Interviewer: The target is an acylphosphatase from a Planctomycetaceae bacterium: MRSIPSMCEPELNSLAREVSYFGHVQGVGFRWTTSRIARRHDVVGNVRNEPDGTVTLRVQGPSAVVQAFLDEIASTMSGYITRVETKGIAFQDDLAGFRIIR

The starting binder is a nanobody, numbered sequentially along its chain: QVQLVETGGGLVQAGGSLRLSCVASGGNFRLEAVGWFRQAPGKERDFVAGIDWDDDDEYYQDSVKGRFTISRDNAKNTVYLQMNSLKPEDTAVYYCKAFITLYDKDGDPGDVWGRGTLVTVSS

In silico complex, binder last:
């Protein structure tokens, strides 16, 4: 249960994640759909197809926003995703926008 | 209310060409992106191509690169899919999907699917 939100320190509420999506995730518009969802949230990063058939997402932003973004991807693409792996990565100050790579 | 209407489907021989149109109308809105998807009987709906409205970036599934071209006409709120060198495996119902901003709803985001147009490619 959250008490009063502490939004005066944005650096404490920001995070960066690398997410790997497994399943029938290539060829179904995963990267394009993810980029459109990203524009609805205040996040930056990129998404790409991997040679092994997975999709890799790198995303950063305010913690609650990144979580809402990831939740919307999971909900939207649930029929295609069989497994998700998430790890923390270093926050990059110089990232701008959200891009599809390759 | 915003509607997408696909036209241009039909029967064509392998090696032939078709041009699909997707026209958005109804209400006060802005297109943010439009994509084409297709669904063959018994299969999931697959991505074909997409176009972003602001930066004009185009995206293609690998199986259609070099054969299909997505394009748009801003004045008509219309997106086209030019399909060349058609193969029997391109047979499907083709749907357009739009991501929109609804000015009638204080700029709320929306997404809309069309009803589909059948493309049949025979040998």
């Amino acid at each position: 249960m959250r008490s009063i939100p502490s939004m005066c320190e944005p650096e404490l509420n920001s995070l960066a994640r690398e997410v790997s999506y497994f399943g029938h995730v290539q060829g179904v518009g995963f990267r394009w759909t993810t980029s459109r969802i990203a524009r609805r949230h205040d996040v930056v990063g990129n998404v790409r197809n991997e040679p092994d058939g997975t999709v890799t997402l790198r995303v950063q932003g305010p913690s609650a926003v990144v979580q809402a973004f990831l939740d919307e991807i999971a909900s939207t693409m649930s029929g295609y995703i069989t497994r998700v792996e998430t790890k923390g990565i270093a926050f990059q100050d110089d990232l701008a926008g959200f891009r599809i790579i390759r | 209310q915003v509607q997408l209407v696909e036209t241009g489907g039909g029967l064509v021989q392998a090696g032939g060409s078709l041009r699909l149109s997707c026209v958005a109308s109804g209400g006060n809105f802005r297109l943010e992106a439009v994509g084409w998807f297709r669904q063959a009987p018994g299969k999931e709906r697959d991505f074909v191509a997409g176009i972003d409205w602001d930066d004009d970036d185009e995206y293609y599934q690998d199986s259609v690169k070099g054969r299909f071209t997505i394009s748009r006409d801003n004045a008509k709120n219309t997106v086209y899919l030019q399909m060349n060198s058609l193969k029997p495996e391109d047979t499907a119902v083709y749907y357009c999907k739009a991501f929109i901003t609804l000015y009638d709803k204080d700029g709320d985001p929306g997404d809309v699917w069309g009803r589909g147009t059948l493309v049949t490619v025979s040998s």

How does it sit?

Designer: Every structure and outcome here is computed, not measured. Binder Ala33, Phe37, Phe47, Tyr59 and Phe99 gather around the target's helical Trp32. Binder Asp52 pairs with target Arg36 and Arg39, CDR3 meets target Arg40, and framework Glu44 and Arg45 reach target Tyr80. Each variant is compared with the parent, the best design so far.

Interviewer: What happens with Val34 to Leu in CDR1 and Phe99 to Met in CDR3?

Designer: Val34 grazes target Trp32, while Phe99 lies against Trp32, Arg36 and Arg40. The pair is predicted to be harmful. No reliable pose emerges; losing the flat ring may matter, but the substitutions can't be separated.

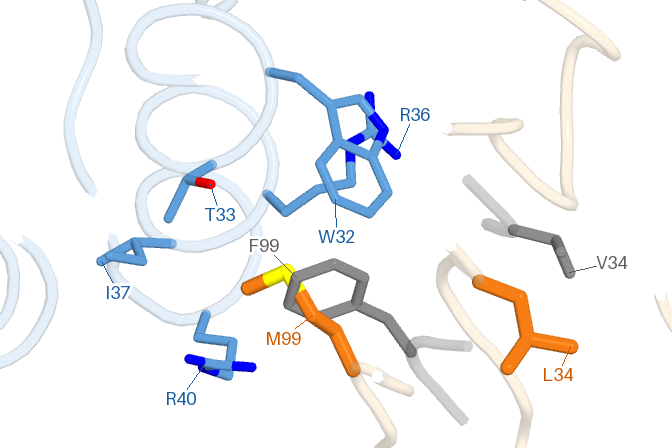
Phe99 to Met and Val34 to Leu near target Trp32, Arg36 and Arg40, with old side chains gray, new ones orange and target residues blue. Only one of the repeated predictions is pictured each time, with dashes for its possible hydrogen bonds; the discussion ignores those that don't recur across predictions.

Interviewer: And Phe99 to Leu with Gly110 to Pro?

Designer: Gly110, also in CDR3, hydrogen-bonds through its backbone to target Arg40, which Phe99 touches too. This variant underperforms in silico and has no dependable placement. Proline could distort that backbone, though the leucine may be responsible.

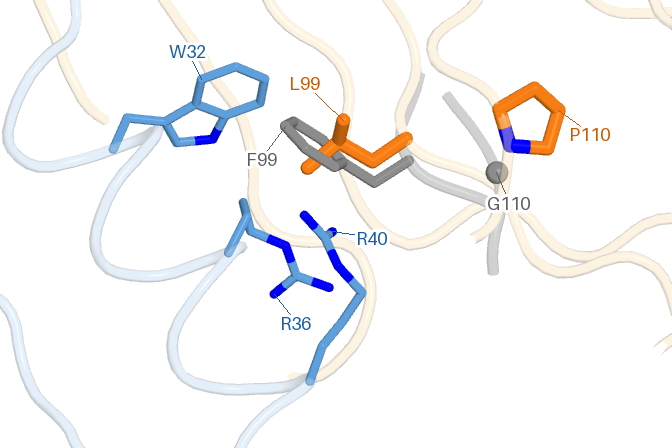
Phe99 to Leu and Gly110 to Pro, with target Trp32, Arg36 and Arg40.

Interviewer: Suppose Phe99 to Leu comes with Asp55 to Ser?

Designer: Asp55, in CDR2, has no stable contact here, whereas Phe99 covers target Trp32 and neighbouring arginines. The result is a far poorer predicted binder, its position uncertain. Suspicion falls on the missing ring, but a negative charge has gone too.

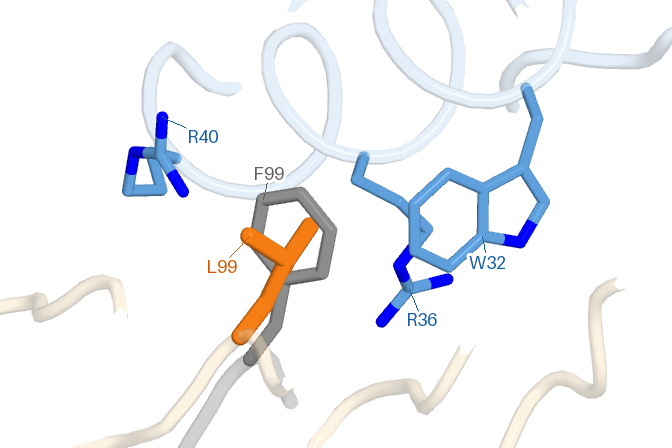
Phe99 to Leu beside target Trp32, Arg36 and Arg40.

Interviewer: What about Tyr59 to Lys and Pro109 to Phe?

Designer: Tyr59 in CDR2 rests on target Trp32 and Ile100, and Pro109 in CDR3 on Arg40. The modelled interface deteriorates, leaving no trustworthy pose. Lysine may suit that hydrophobic patch poorly, although neither substitution is isolated.

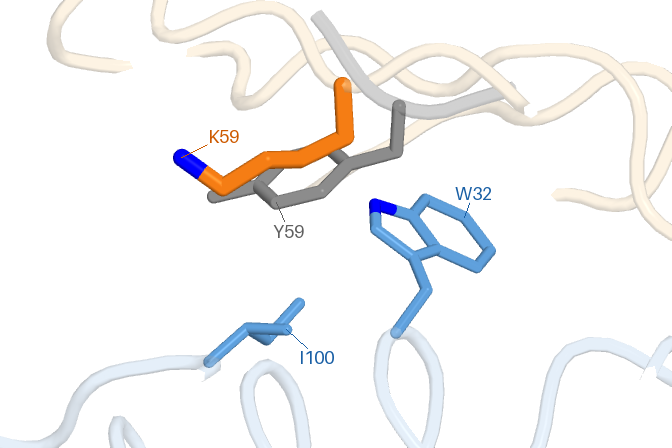
Tyr59 to Lys, with target Trp32 and Ile100.

Interviewer: How does Asp52 to Asn fare?

Designer: This CDR2 aspartate hydrogen-bonds to target Trp32 and forms salt bridges with Arg36 and Arg39. The substitution is predicted to be harmless, with no real gain, so the parent stays. Asparagine hydrogen-bonds to Trp32 and Arg36, and binder Asp54 picks up a salt bridge to Arg36, perhaps compensating. Binder Glu44 and Phe99 also reach target His24 and Thr33, respectively.

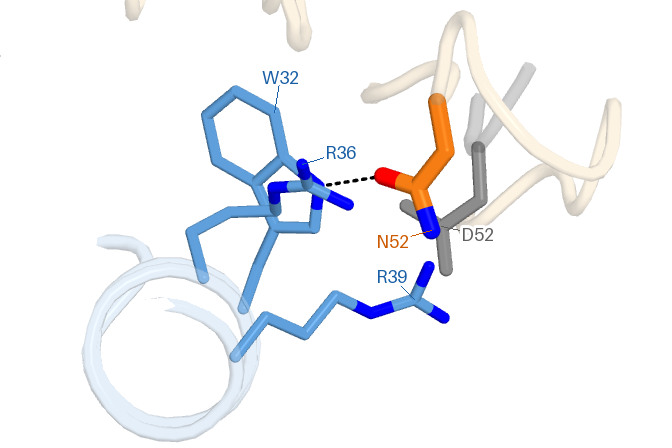
Asp52 to Asn among target Trp32, Arg36 and Arg39.

Interviewer: And Asp52 to Tyr?

Designer: The same bonds to target Trp32, Arg36 and Arg39 are at stake. The modelled interaction gets much weaker, and no convincing pose is found. Since neutral asparagine is tolerated, bulk is a likelier problem than lost charge.

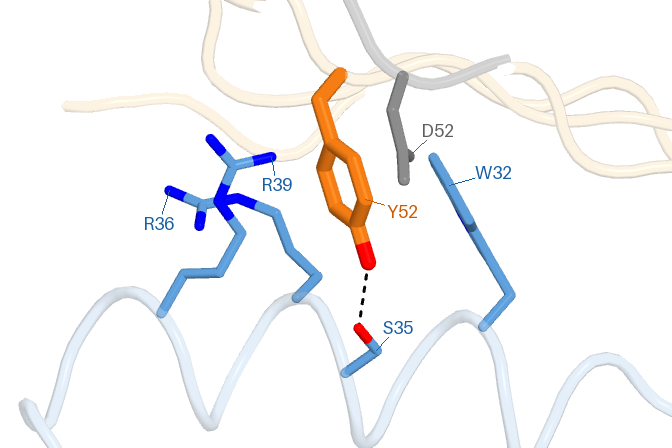
Asp52 to Tyr near target Trp32, Arg36 and Arg39.

Interviewer: What do Phe99 to Ile and Asp111 to Asn do?

Designer: Phe99 sits against target Trp32, Arg36 and Arg40, and CDR3's Asp111 just brushes Arg40. The variant underperforms badly in silico, without a settled pose. Branched isoleucine may fit poorly, and removing an acid near arginine could add to the cost.

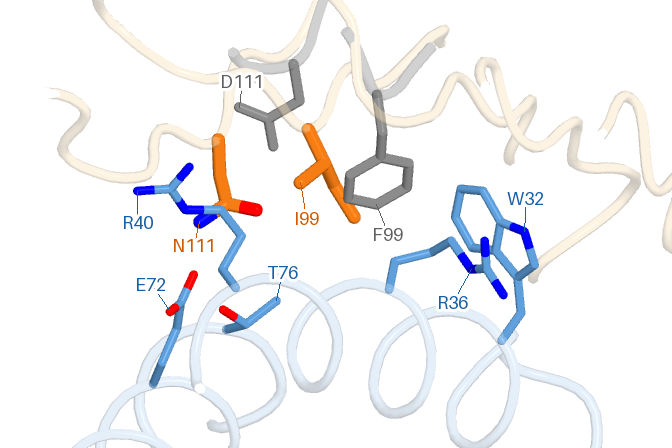
Phe99 to Ile and Asp111 to Asn, with target Trp32, Arg36 and Arg40.

Interviewer: What about Pro109 to Tyr?

Designer: Proline leans on target Arg40. With tyrosine the modelled interface improves, and this becomes the parent. Tyr109 keeps that contact, plausibly giving the arginine a broad aromatic face. Elsewhere, binder Glu44 meets target His24, binder Asp52 settles against Arg36, and binder Gln61 hydrogen-bonds to the backbone of target Gly27. The earlier Phe109 came with Lys59, so it can't tell us whether the hydroxyl matters.

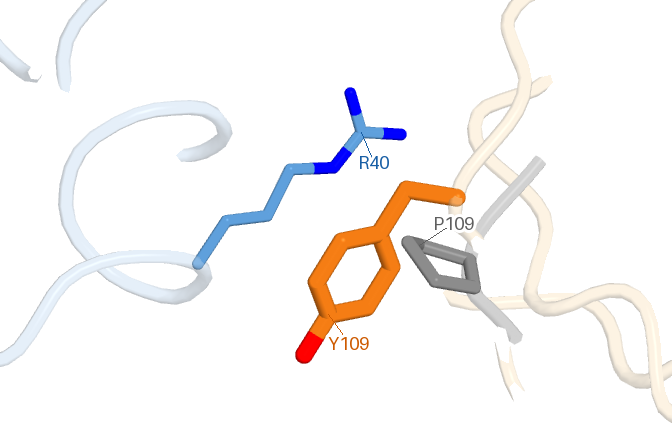
Pro109 to Tyr beside target Arg40.

Interviewer: From there, Gly110 to Ala?

Designer: Glycine supplies the backbone hydrogen bond to target Arg40. Predicted binding is essentially unchanged, and the parent stands. Alanine keeps the bond, so there seems to be room for a methyl group.

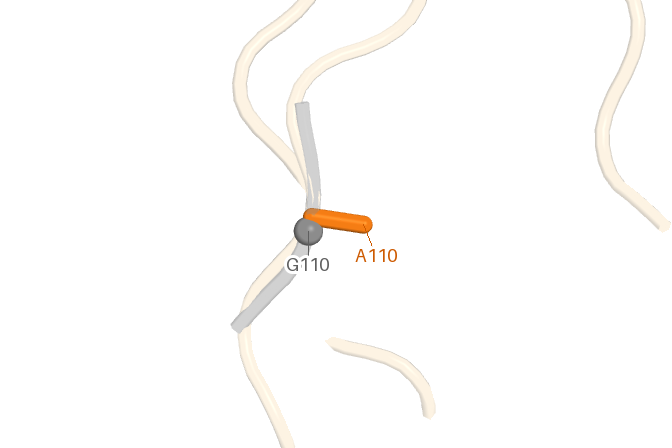
Gly110 to Ala, with no target residue close enough to draw.

Interviewer: And Glu58 to Thr with Asp108 to Glu?

Designer: Neither Glu58 in CDR2 nor Asp108 in CDR3 touches the target consistently. The variant performs about the same in silico and isn't kept. The new residues also stay clear. Binder Asp55 loses a salt bridge to target Arg39, while binder Lys65 is no longer near the like-charged target Arg102; those effects might cancel.

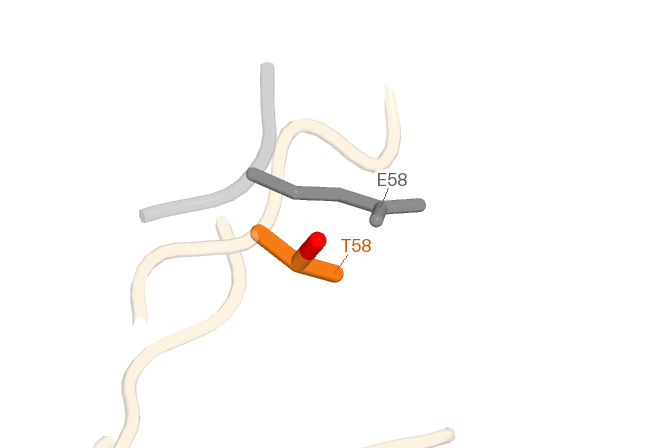
Glu58 to Thr, with no target residue within drawing range.

Interviewer: What comes of Gly35 to Asp?

Designer: Gly35, in CDR1, only skims target Trp32. The substitution is predicted to be very harmful. No pose is reliable, but aspartate would probably force charge and bulk into tight space beside the tryptophan.

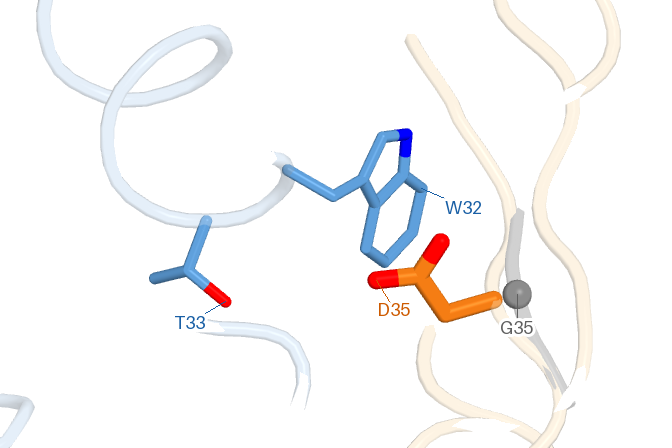
Gly35 to Asp, laid onto the parent's pose, with target Trp32 and Thr33.

Interviewer: What does Phe99 to Leu do alone?

Designer: In this parent the ring contacts target Trp32, Thr33, Arg36 and Arg40. Leucine makes a much poorer predicted binder that lacks a clear pose. With the substitution isolated, hydrophobicity alone looks insufficient; phenylalanine's flat shape probably matters.

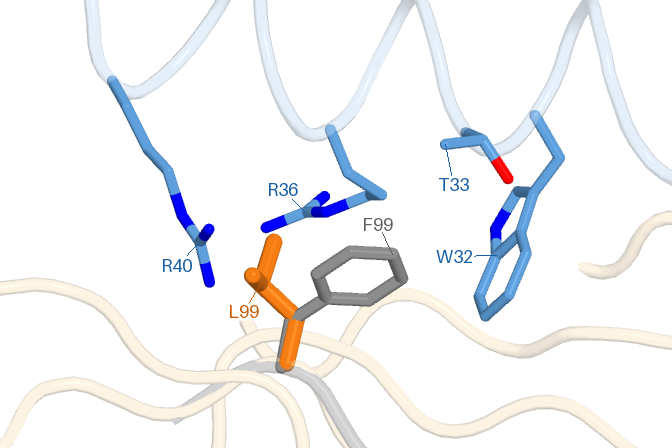
Phe99 to Leu, overlaid on the parent's pose, with target Trp32, Thr33, Arg36 and Arg40.

Interviewer: How about Asn28 to Thr with Tyr109 to Leu?

Designer: Asn28 in CDR1 has no lasting contact, and Tyr109 lies on target Arg40. The modelled interaction gets weaker. Thr28 stays off the target and Leu109 still touches Arg40, which suggests, without proving it, that a ring serves the arginine better.

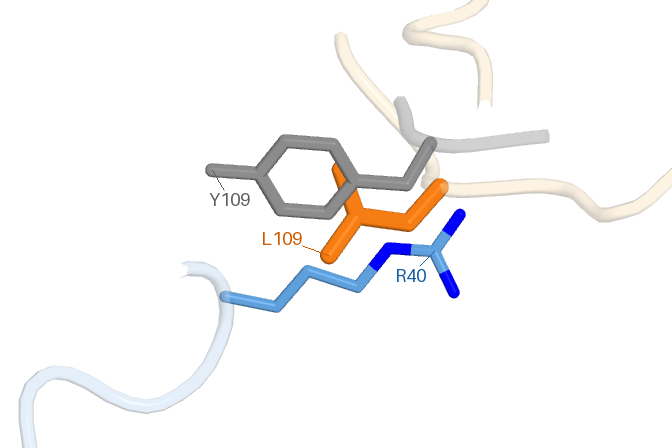
Tyr109 to Leu next to target Arg40.

Interviewer: And Glu32 to Asp with Gly110 to Ala?

Designer: Binder Glu32, in CDR1, makes a backbone hydrogen bond to target Arg36, as Gly110 does to Arg40. This variant outperforms the parent in silico, and both substitutions carry forward. Both bonds persist, so the contacts don't explain the gain. Ala110 alone was neutral, which points to Asp32 or the combination.

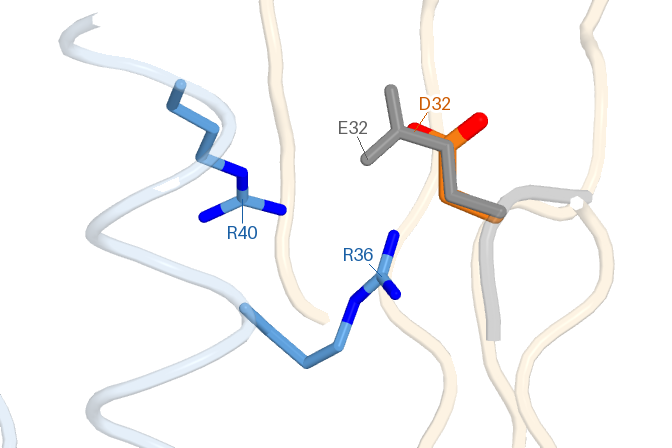
Glu32 to Asp, with target Arg36 and Arg40.

Interviewer: What about Asp108 to Val?

Designer: Asp108 has no regular partner on the target. The swap is predicted to be harmless but no help, and isn't adopted. Valine finds no partner either, so this position appears permissive.

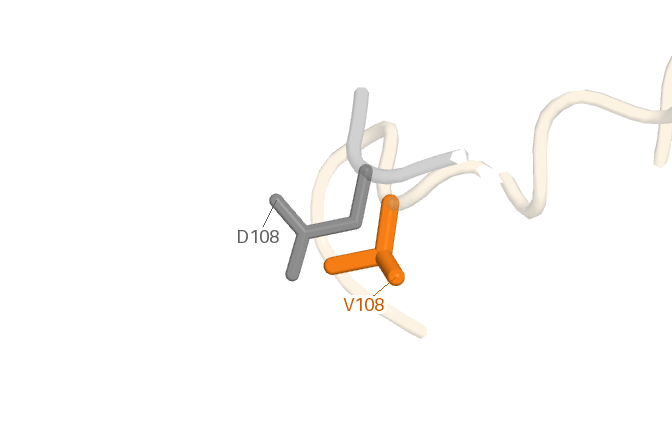
Asp108 to Val, with no target residue near enough to show.

Interviewer: And Trp53 to Leu?

Designer: This CDR2 tryptophan makes no persistent contact with the target. The substitution is predicted to be helpful, giving a new parent. Leucine makes none either, and binder Asp32 loses its backbone bond to target Arg36, so the contacts offer no explanation.

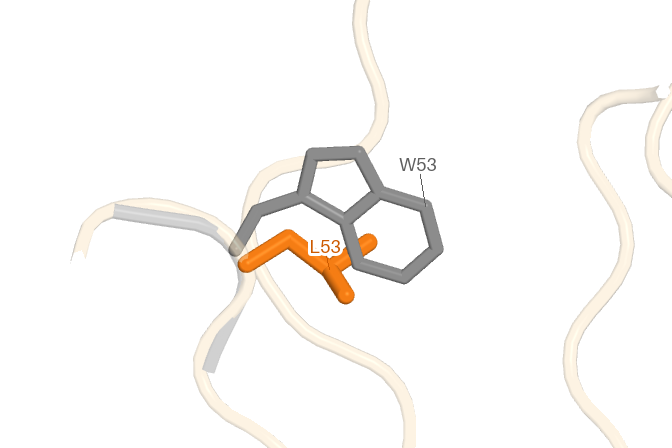
Trp53 to Leu, with no target residue close enough to appear.

Interviewer: What happens with Ile51 to Phe and Asp54 to Trp?

Designer: Both are in CDR2, where Ile51 grazes target Trp32 and Asp54 forms salt bridges with Arg36 and Arg39. The modelled interface deteriorates sharply. Phe51 still only grazes Trp32, and Trp54 hardly reaches the arginines. Lost charge pairing is the likely cause, though bulk at 51 may contribute.

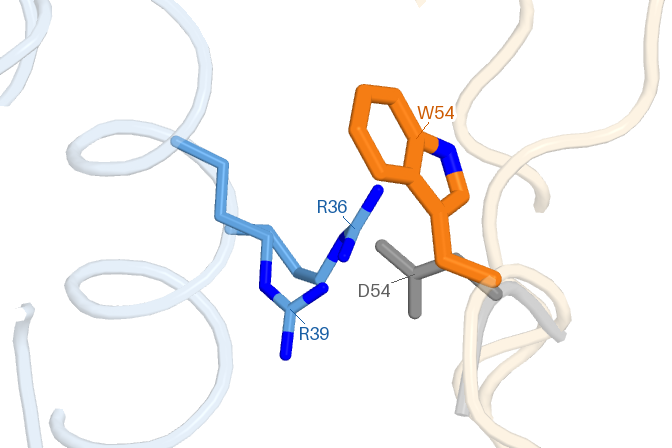
Asp54 to Trp beside target Arg36 and Arg39.

Interviewer: And Phe99 to Tyr with Tyr109 to Asp?

Designer: Phe99 now rests on target Trp32, Thr33 and Arg36, and Tyr109 on Arg40. This is a far poorer predicted binder. Tyr99 loses Thr33. Asp109 gains a salt bridge to Arg40 and binder Asp52 packs against Arg39, but binder Asp54 and Asp111 lose their bridges to Arg36 and Arg40, respectively. The new acid may simply displace an existing partner, though either substitution could be at fault.

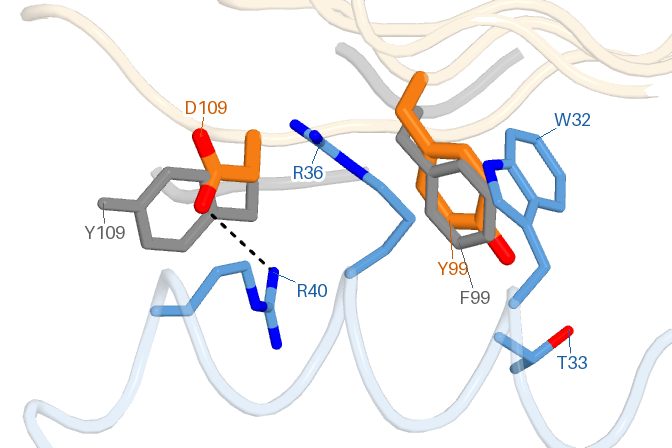
Phe99 to Tyr and Tyr109 to Asp, with target Trp32, Thr33, Arg36 and Arg40.

Interviewer: Which design comes out best overall?

Designer: The one carrying Glu32 to Asp, Trp53 to Leu, Pro109 to Tyr and Gly110 to Ala. It is a far better predicted binder than the start, with a confidently modelled interface: QVQLVETGGGLVQAGGSLRLSCVASGGNFRLDAVGWFRQAPGKERDFVAGIDLDDDDEYYQDSVKGRFTISRDNAKNTVYLQMNSLKPEDTAVYYCKAFITLYDKDGDYADVWGRGTLVTVSS

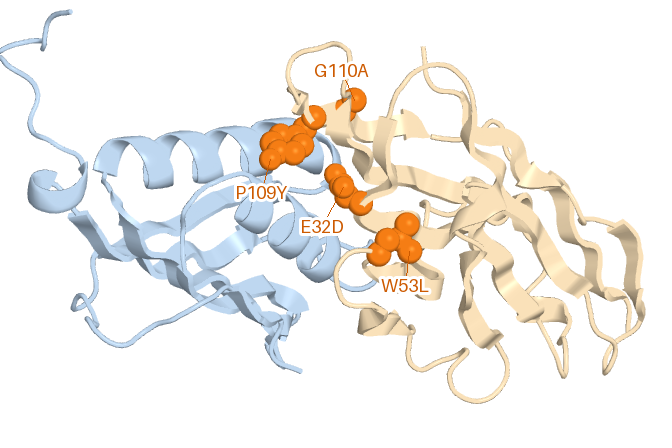
The final complex, target pale blue and binder pale orange, with side chains that differ from the start as orange spheres.

Interviewer: So what does this target want?

Designer: The predictions favor a snug, largely aromatic surround for target Trp32, built from binder Ala33, Phe37, Phe47, Tyr59 and Phe99. Phe47 also meets the target's Gly27 to Gly29 loop, and Tyr59 reaches target Ile100. Every variant replacing Phe99 fares worse, though only leucine is tested alone.

For target Arg36 and Arg39, the predictions favor the compact acids at binder 52, 54 and 55, with asparagine tolerated at 52. Target Arg40 is best served by binder Tyr109, with Asp111 supplying the opposite charge. Binder Asp32 with Ala110, and Leu53, are favored for reasons the contacts don't reveal, while position 108 accepts varied side chains.

The things to avoid, by these predictions, are leucine at binder 99, aspartate at 35, bulk at 52 and probably 54, and the assumption that one more salt bridge means a better interface.